Student: The target is DUO1, a subunit of the DASH complex from Yarrowia, or possibly one domain of it.

Its sequence is: MSVRDSLLGLKESMETPLAQDPREREDQLQKELRQLQELNLVIENTREAVRAATLHVETVQANVNSSHLLADKWNTIMAQTSHTYSLLNDSTWHGRMAEQEQHEQRMRELELQHQREEEDRLQREAQMAEQAQIQAKQEEEKRERQERMKRRLYRGGSVRGGGIRRGGVRRG

The starting design, an 84-residue minibinder, is: MSSFSSFFSSDDSDDDDDDISDRIKEQLKQALKLAEDLRDDIKIFLKVVSSSGNSNSPWSKITVVYFKELLDLLDELIKKMKKI

A model of the two together, with the target as the first chain:
Amino acid sequence: MSVRDSLLGLKESMETPLAQDPREREDQLQKELRQLQELNLVIENTREAVRAATLHVETVQANVNSSHLLADKWNTIMAQTSHTYSLLNDSTWHGRMAEQEQHEQRMRELELQHQREEEDRLQREAQMAEQAQIQAKQEEEKRERQERMKRRLYRGGSVRGGGIRRGGVRRG
Amino acid sequence: MSSFSSFFSSDDSDDDDDDISDRIKEQLKQALKLAEDLRDDIKIFLKVVSSSGNSNSPWSKITVVYFKELLDLLDELIKKMKKI
Repeated sequence: MSVRDSLLGLKESMETPLAQDPREREDQLQKELRQLQELNLVIENTREAVRAATLHVETVQANVNSSHLLADKWNTIMAQTSHTYSLLNDSTWHGRMAEQEQHEQRMRELELQHQREEEDRLQREAQMAEQAQIQAKQEEEKRERQERMKRRLYRGGSVRGGGIRRGGVRRG
Repeated sequence: MSSFSSFFSSDDSDDDDDDISDRIKEQLKQALKLAEDLRDDIKIFLKVVSSSGNSNSPWSKITVVYFKELLDLLDELIKKMKKI
């Protein structure tokens, strides 16, 4: 059952006139209560699915971005290698000016590569810090759950008894 | 819409009607909150899908159309629930 179908069903119920007979009115109210309870469950489940889908799309996009960064690094390396190969193949060595120009071009390429590597390193450091923070948070949640479980073993059977209260208010 | 207006028919002589009416009010308040939250979750999802590298795939296009229609239905439902 889709949430769209549930919402359309609720919309139709809201447009239906209430019966005049008290028995038919109570039956309609009970049906409406069940429809609302089902709708709320469907909405809660849909929220979880949408959030999970959002995280999955974000994960896929992050992996694509990482692949683009690696491809940029590879392209830079290939460009530097091609430049170096061109230097070596220029066997004529047309004097010191040609060497100086090639050296200056090479230095500019290395500087650009260092800038890109520094940016990539900073991104990696941010990702590692985020992962470490997430892992530390997960371990804290694990420890809190374990402590709550220990406390529930000593208290949970006696303190939070839903059996003390019968649920719902009954007056009749 | 008149089905939900019966929430005002409470007197102290019929406990079963009072229970049902109170539970409907509670569920309706929860439905409004959940619908507003779902609307926000879907808006975030659509932003992420639109900025992703897969936004032009047939699957992504169908998904966007479906969730935009759901947003329109949610907006109508939220508007009606607030009038109650």

Where on the target does it sit?

Tutor: On a largely helical site. The binder's long second helix follows the target from Glu26 to Glu58, and the loop after it reaches target Gln61. The third helix covers target Val3, Leu7 and Leu10, while the first sets Phe4 against target Leu10, Met14 and Leu36. Every structure and outcome here is a computer prediction, not a measurement.

Student: Each trial alters the best binder so far, the parent. What comes of serine 2 to lysine, aspartate 15 to tyrosine, isoleucine 20 to lysine and glutamate 69 to isoleucine?

Tutor: That variant is predicted to bind far worse. In the parent, Ile20 rests against target Glu26, Leu29 and Gln30, while the other three make little or no contact. A charge there may be costly, but the variant cannot be placed reliably, so the cause is uncertain.

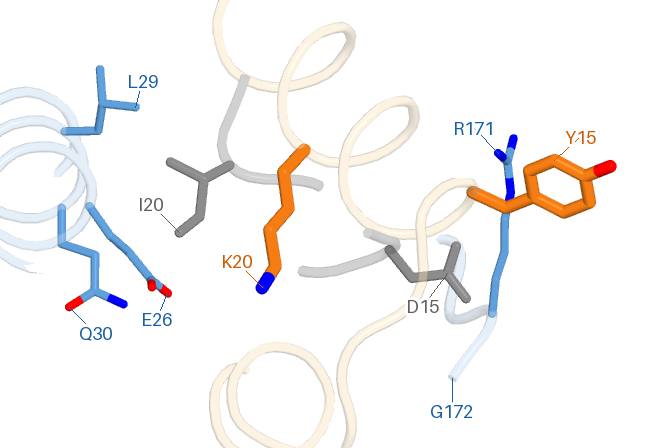
Isoleucine 20 to lysine and aspartate 15 to tyrosine on the parent's pose, with old side chains gray, new ones orange, and target residues, including Glu26, Leu29 and Gln30, blue. These views use one predicted model apiece and draw its polar contacts as dashes; only those that persist from model to model count as bonds in the text.

Student: What about leucine 34 to tyrosine with glutamate 69 to aspartate?

Tutor: Predicted binding is about the same, so the parent stays. Leu34, midway along the second helix, touches target Asn40, Ile43 and Glu44. Tyrosine keeps the first two, suggesting room for a ring. Either acid at binder position 69 only grazes target Arg4.

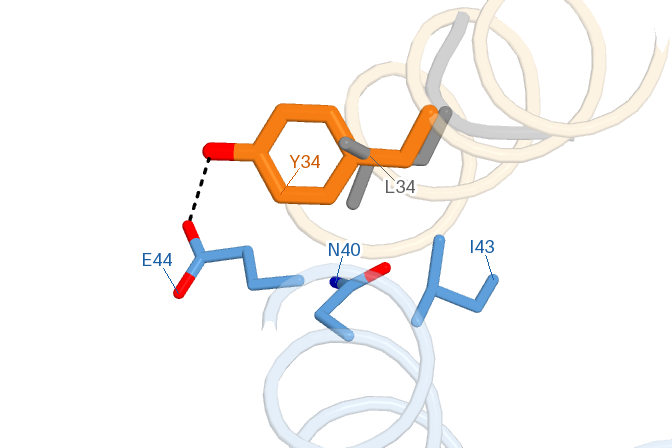
Leucine 34 to tyrosine, beside target Asn40, Ile43 and Glu44.

Student: And serine 6 to alanine, glutamine 27 to glutamate, alanine 31 to serine and isoleucine 44 to arginine?

Tutor: This is a better predicted binder and becomes the parent. Ala31 hardly reaches target Asn40, whereas serine, with its hydroxyl, forms a hydrogen bond to it. Binder Glu27 preserves glutamine's hydrogen bonds to that asparagine and its packing against target Leu33, Leu36 and Gln37. Positions 6 and 44 stay peripheral. The new bond plausibly contributes, though the four substitutions share the credit.

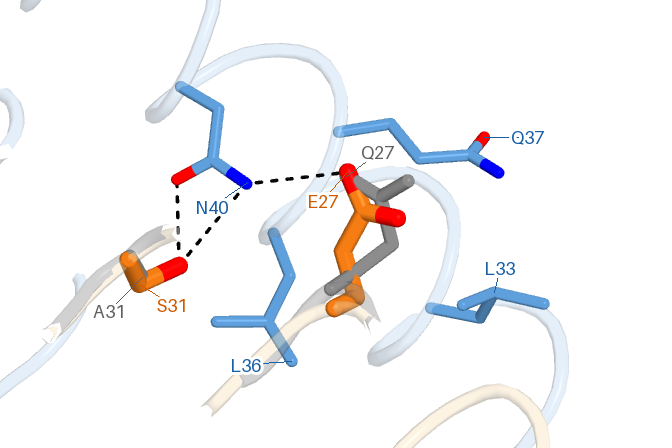
Glutamine 27 to glutamate and alanine 31 to serine, with target Leu33, Leu36, Gln37 and Asn40.

Student: How do isoleucine 20 to valine, glutamate 27 to asparagine, aspartate 37 to serine and isoleucine 42 to valine fare?

Tutor: Together they are expected to hurt badly. All shorten contact residues on the second helix. In the parent, Asp37 forms a salt bridge with target Arg47, and Ile42 meets target Val50. Lost reach and charge may add up, but there is no dependable pose to check.

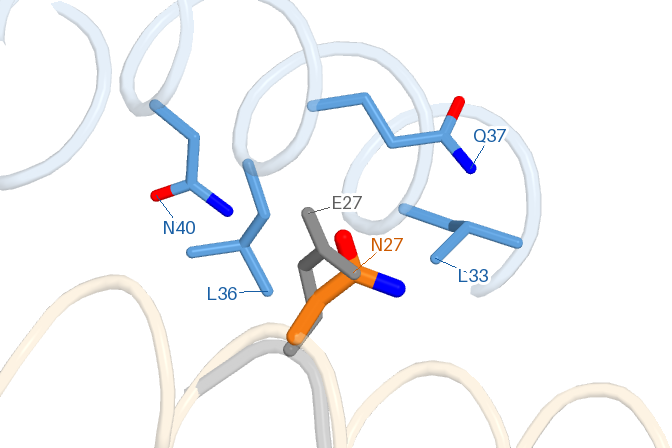
Glutamate 27 to asparagine, near target Leu33, Leu36, Gln37 and Asn40.

Student: What of leucine 28 to phenylalanine and glycine 53 to valine?

Tutor: The design is predicted to bind better, and both carry forward. In the binder's loop, Val53 keeps glycine's backbone hydrogen bond to target Gln61 and adds a side chain that lies against target Gln61 and Val64. Phe28 meets target Leu36, as leucine does, and binder Met81 gains contact with target Leu10 and Met14. Broader nonpolar packing is a likely reason.

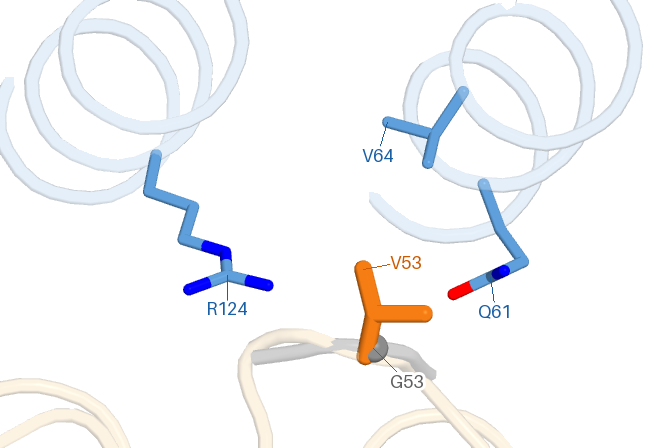
Glycine 53 to valine, with target Gln61, Val64 and Arg124.

Student: Methionine 1 to asparagine, with valine 49 to tryptophan?

Tutor: That gives a poorer predicted binder. Position 1 is marginal either way. Trp49 still touches target Val57, but binder Phe45 loses target Val50, and binder Val53 loses target Gln61. The bulky ring may push its neighbours away.

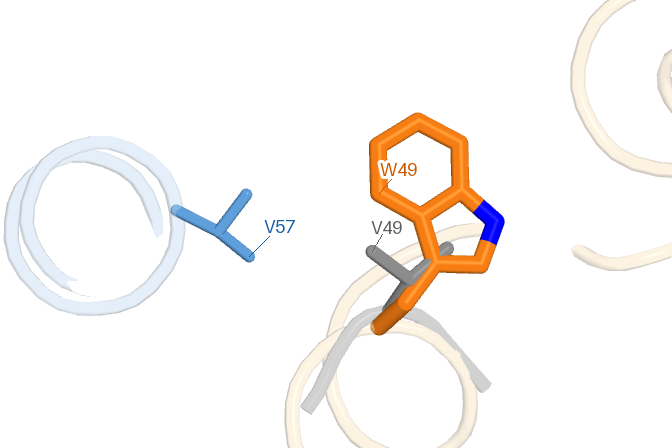
Valine 49 to tryptophan, beside target Val57.

Student: What happens with glutamine 30 to methionine and leucine 73 to aspartate?

Tutor: By the model, binding becomes far less likely. Leu73, on the third helix, packs against target Leu7 and Leu8, unsuitable company for a carboxylate. The pose shifts, Asp73 meets target Tyr85 instead, and binder Leu70 and Leu74 lose their hold on the target's N-terminal helix. Met30 gains packing on target Asn40, apparently too little to compensate.

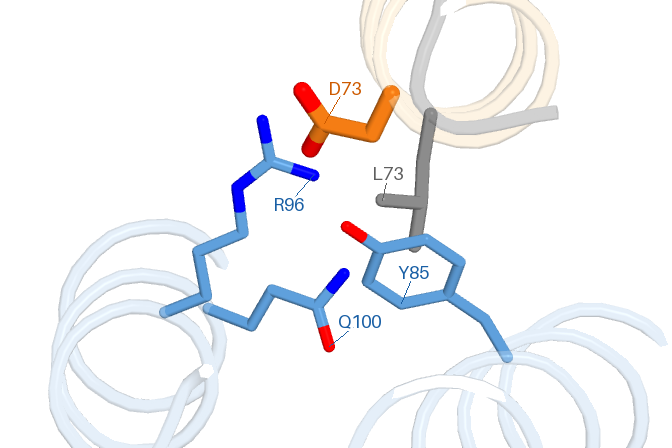
Leucine 73 to aspartate, with target Tyr85, Arg96 and Gln100.

Student: And valine 53 to threonine plus glutamate 69 to phenylalanine?

Tutor: The variant is expected to be a weaker binder. Threonine adds a hydrogen bond to target Gln61 but gives up target Val64, and the pose moves. Phe69, like the glutamate, finds no lasting partner. Nonpolar contact may be worth more at position 53 than another hydrogen bond.

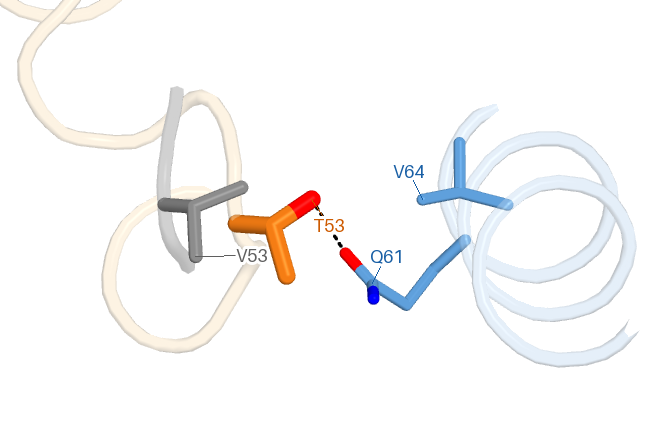
Valine 53 to threonine, near target Gln61 and Val64.

Student: How about phenylalanine 7 to valine, aspartate 37 to alanine, leucine 38 to glutamine and leucine 70 to isoleucine?

Tutor: This one is predicted to bind far worse, with no trustworthy pose. In the parent, Phe7 touches target Leu29, Leu38 sits against target Ile43, Thr46 and Arg47, and Leu70 covers target Val3 and Arg4. Alanine removes the charge at 37 that pairs with target Arg47, and glutamine makes a hydrophobic position polar. Any of the four could contribute.

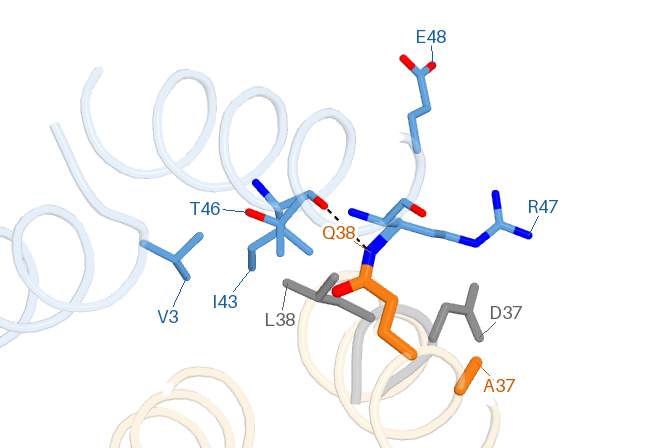
Leucine 38 to glutamine and aspartate 37 to alanine, with target Val3, Ile43, Thr46 and Arg47.

Student: What about aspartate 17 to glutamate, leucine 34 to phenylalanine, leucine 74 to phenylalanine and leucine 77 to alanine?

Tutor: It is a much poorer predicted binder. Glu17 finds a salt bridge with target Arg25, and Phe34 keeps leucine's partners. But the pose changes: Phe74 trades target Leu7 for Thr84, Tyr85 and Leu88, and Ala77 loses target Leu7, Leu10 and Lys11. The third helix's leucines probably fit that surface better than these larger and smaller replacements.

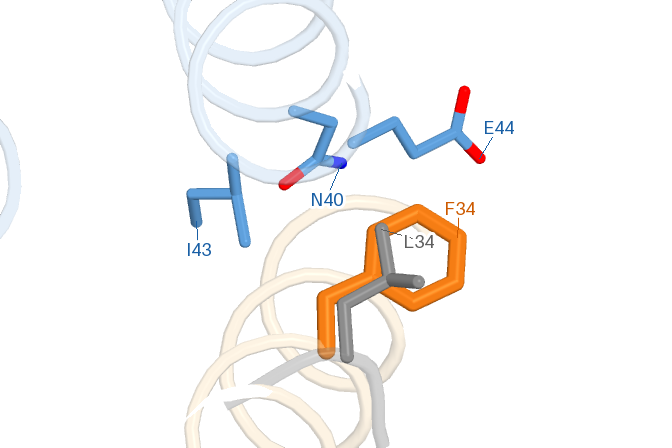
Leucine 34 to phenylalanine, beside target Asn40, Ile43 and Glu44.

Student: Phenylalanine 4 to arginine, together with asparagine 54 to lysine?

Tutor: The pair is expected to hurt greatly. Phe4 nestles among target Leu10, Ser13, Met14 and Leu36, whereas arginine makes no stable contact, presumably because its charge suits that greasy patch poorly. Position 54 has no steady partner before or after, but neighbouring Val53 loses target Gln61 and Val64, so both substitutions may matter.

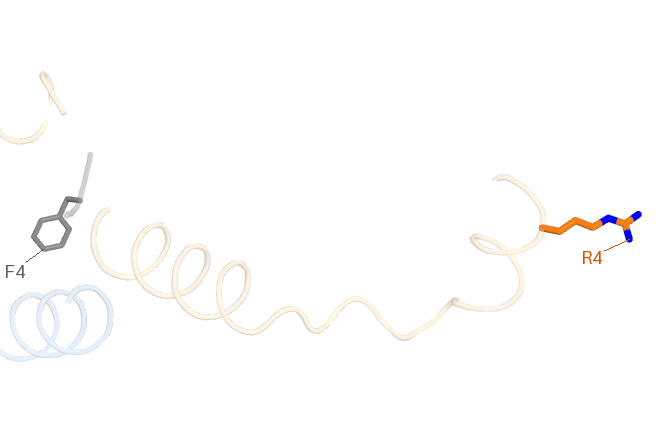
Phenylalanine 4 to arginine, with no target residue near enough to draw.

Student: And aspartate 17 to glutamate, leucine 38 to glutamine, phenylalanine 67 to methionine and leucine 74 to glycine?

Tutor: The model makes this variant far less likely to bind and cannot settle on a pose. Position 38 again turns polar, methionine replaces a ring that rests on target Val50, and glycine removes a side chain from target Leu7 while possibly loosening the third helix. Their effects cannot be separated.

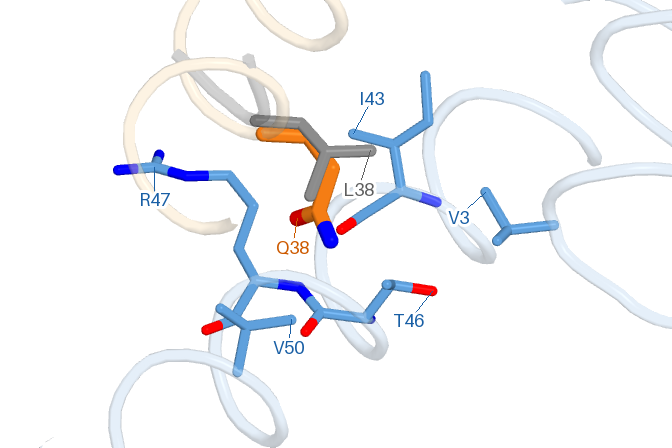
Leucine 38 to glutamine on the parent's pose, with target Val3, Ile43, Thr46, Arg47 and Val50.

Student: What do serine 31 to alanine and proline 58 to glycine do?

Tutor: The design is predicted to bind worse. Alanine forfeits the hydrogen bond to target Asn40 and only brushes the nearby surface. That supports a role for serine's hydroxyl, although glycine at 58, away from the interface, might also make the binder more flexible.

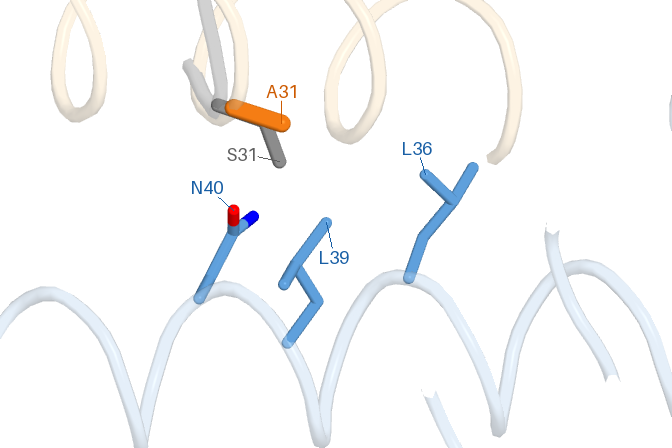
Serine 31 to alanine, near target Leu36, Leu39 and Asn40.

Student: How about aspartate 37 to glutamate and asparagine 54 to leucine?

Tutor: These are expected to help, and the variant becomes the parent. Glu37 retains the packing and salt bridge with target Arg47. Leu54 reaches target Val57, where asparagine has no lasting contact, though binder Val53 stops packing against target Gln61. The added hydrophobic contact is a plausible reason, but the longer acid may contribute too.

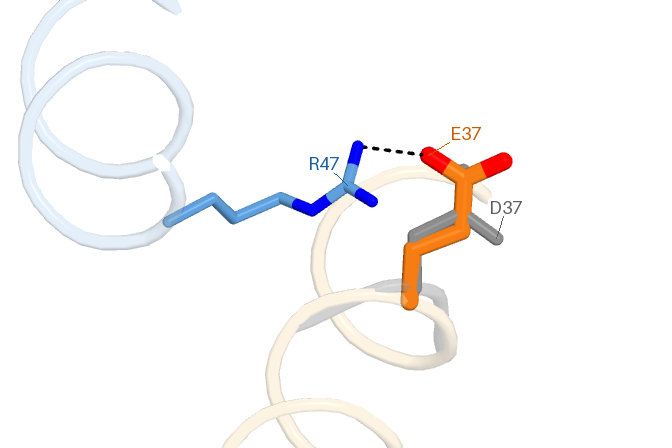
Aspartate 37 to glutamate, beside target Arg47.

Student: Serine 31 to glutamate, with leucine 38 to phenylalanine?

Tutor: That is expected to be a far weaker binder. Glu31 still hydrogen-bonds to target Asn40, and Phe38 keeps target Ile43, Thr46 and Arg47. Yet the pose shifts, and binder Ser2 and Ser3 lose their hydrogen bonds to target Met14 and Glu32. Extra bulk at the centre may unseat the binder's N-terminal end.

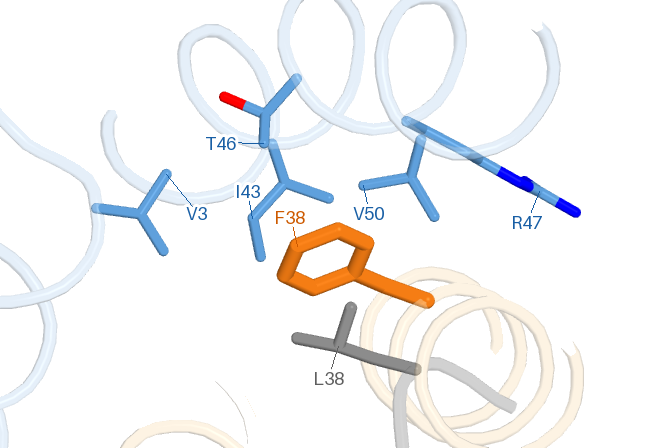
Leucine 38 to phenylalanine, among target Val3, Ile43, Thr46, Arg47 and Val50.

Student: What of methionine 1 to serine and isoleucine 20 to phenylalanine?

Tutor: Predicted binding is essentially unchanged, so neither is kept. Phe20 holds isoleucine's contacts with target Leu29 and Gln30 and adds Leu33, while binder Glu27 loses its backbone hydrogen bond to target Asn40. Position 1 remains at the fringe.

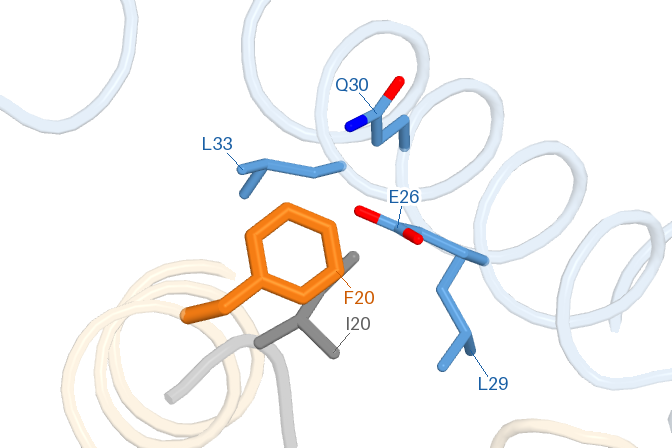
Isoleucine 20 to phenylalanine, with target Glu26, Leu29, Gln30 and Leu33.

Student: And isoleucine 20 to phenylalanine with arginine 23 to lysine?

Tutor: It is predicted to bind about as well as the parent, which stays. Here Phe20 lies against target Gln30 and Leu33, while Lys23 only skims the Leu33 that arginine packs against. Position 20 seems to tolerate a ring without profiting from it.

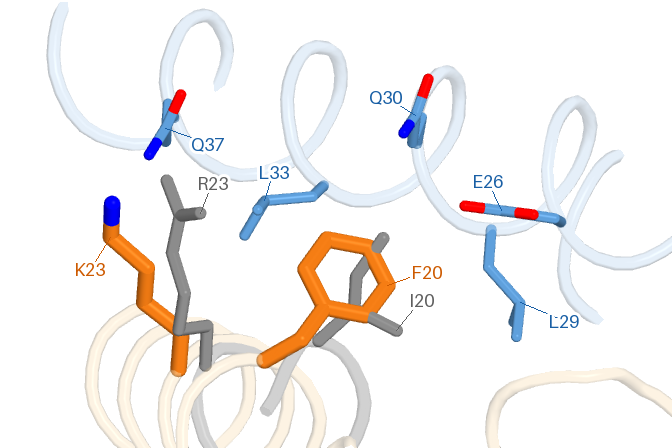
Isoleucine 20 to phenylalanine and arginine 23 to lysine, with target Glu26, Leu29, Gln30, Leu33 and Gln37.

Student: Which design is best overall?

Tutor: The current parent, a far better predicted binder than the start, with a confidently modelled interface. Its substitutions give it Ala6, Glu27, Phe28, Ser31, Glu37, Arg44, Val53 and Leu54.

Its sequence is: MSSFSAFFSSDDSDDDDDDISDRIKEEFKQSLKLAEELRDDIKRFLKVVSSSVLSNSPWSKITVVYFKELLDLLDELIKKMKKI

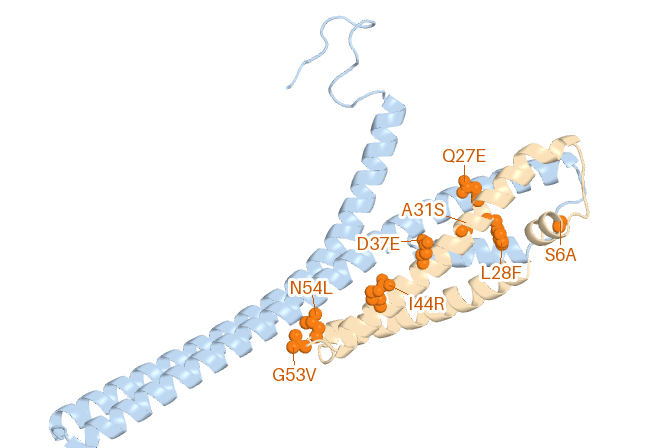
The final complex, with the target pale blue, the binder pale orange and side chains that differ from the start as orange spheres.

Student: So what does this target want from a binder?

Tutor: The predictions favor a long hydrophobic face with a few well-placed polar groups, though substitutions come in sets, so each preference is an inference. Binder Phe4 fills the patch around target Leu10, Met14 and Leu36, and leucines at 70, 73, 74 and 77 cover the target's N-terminal helix. Along the binder's second helix, positions 20 and 34 accept aliphatic or aromatic side chains, while leucine suits 38 and valine suits 49. Nonpolar loop residues at 53 and 54 extend the face to target Val64 and Val57.

For polar contacts, the predictions favor glutamate or glutamine at 27 and a small hydroxyl at 31 facing target Asn40, with acids at 37 and 41 facing target Arg47. They disfavor charges at binder positions 4 and 73, glutamine at 38, shrinking 74 or 77, and extra bulk at 31, 38 or 49.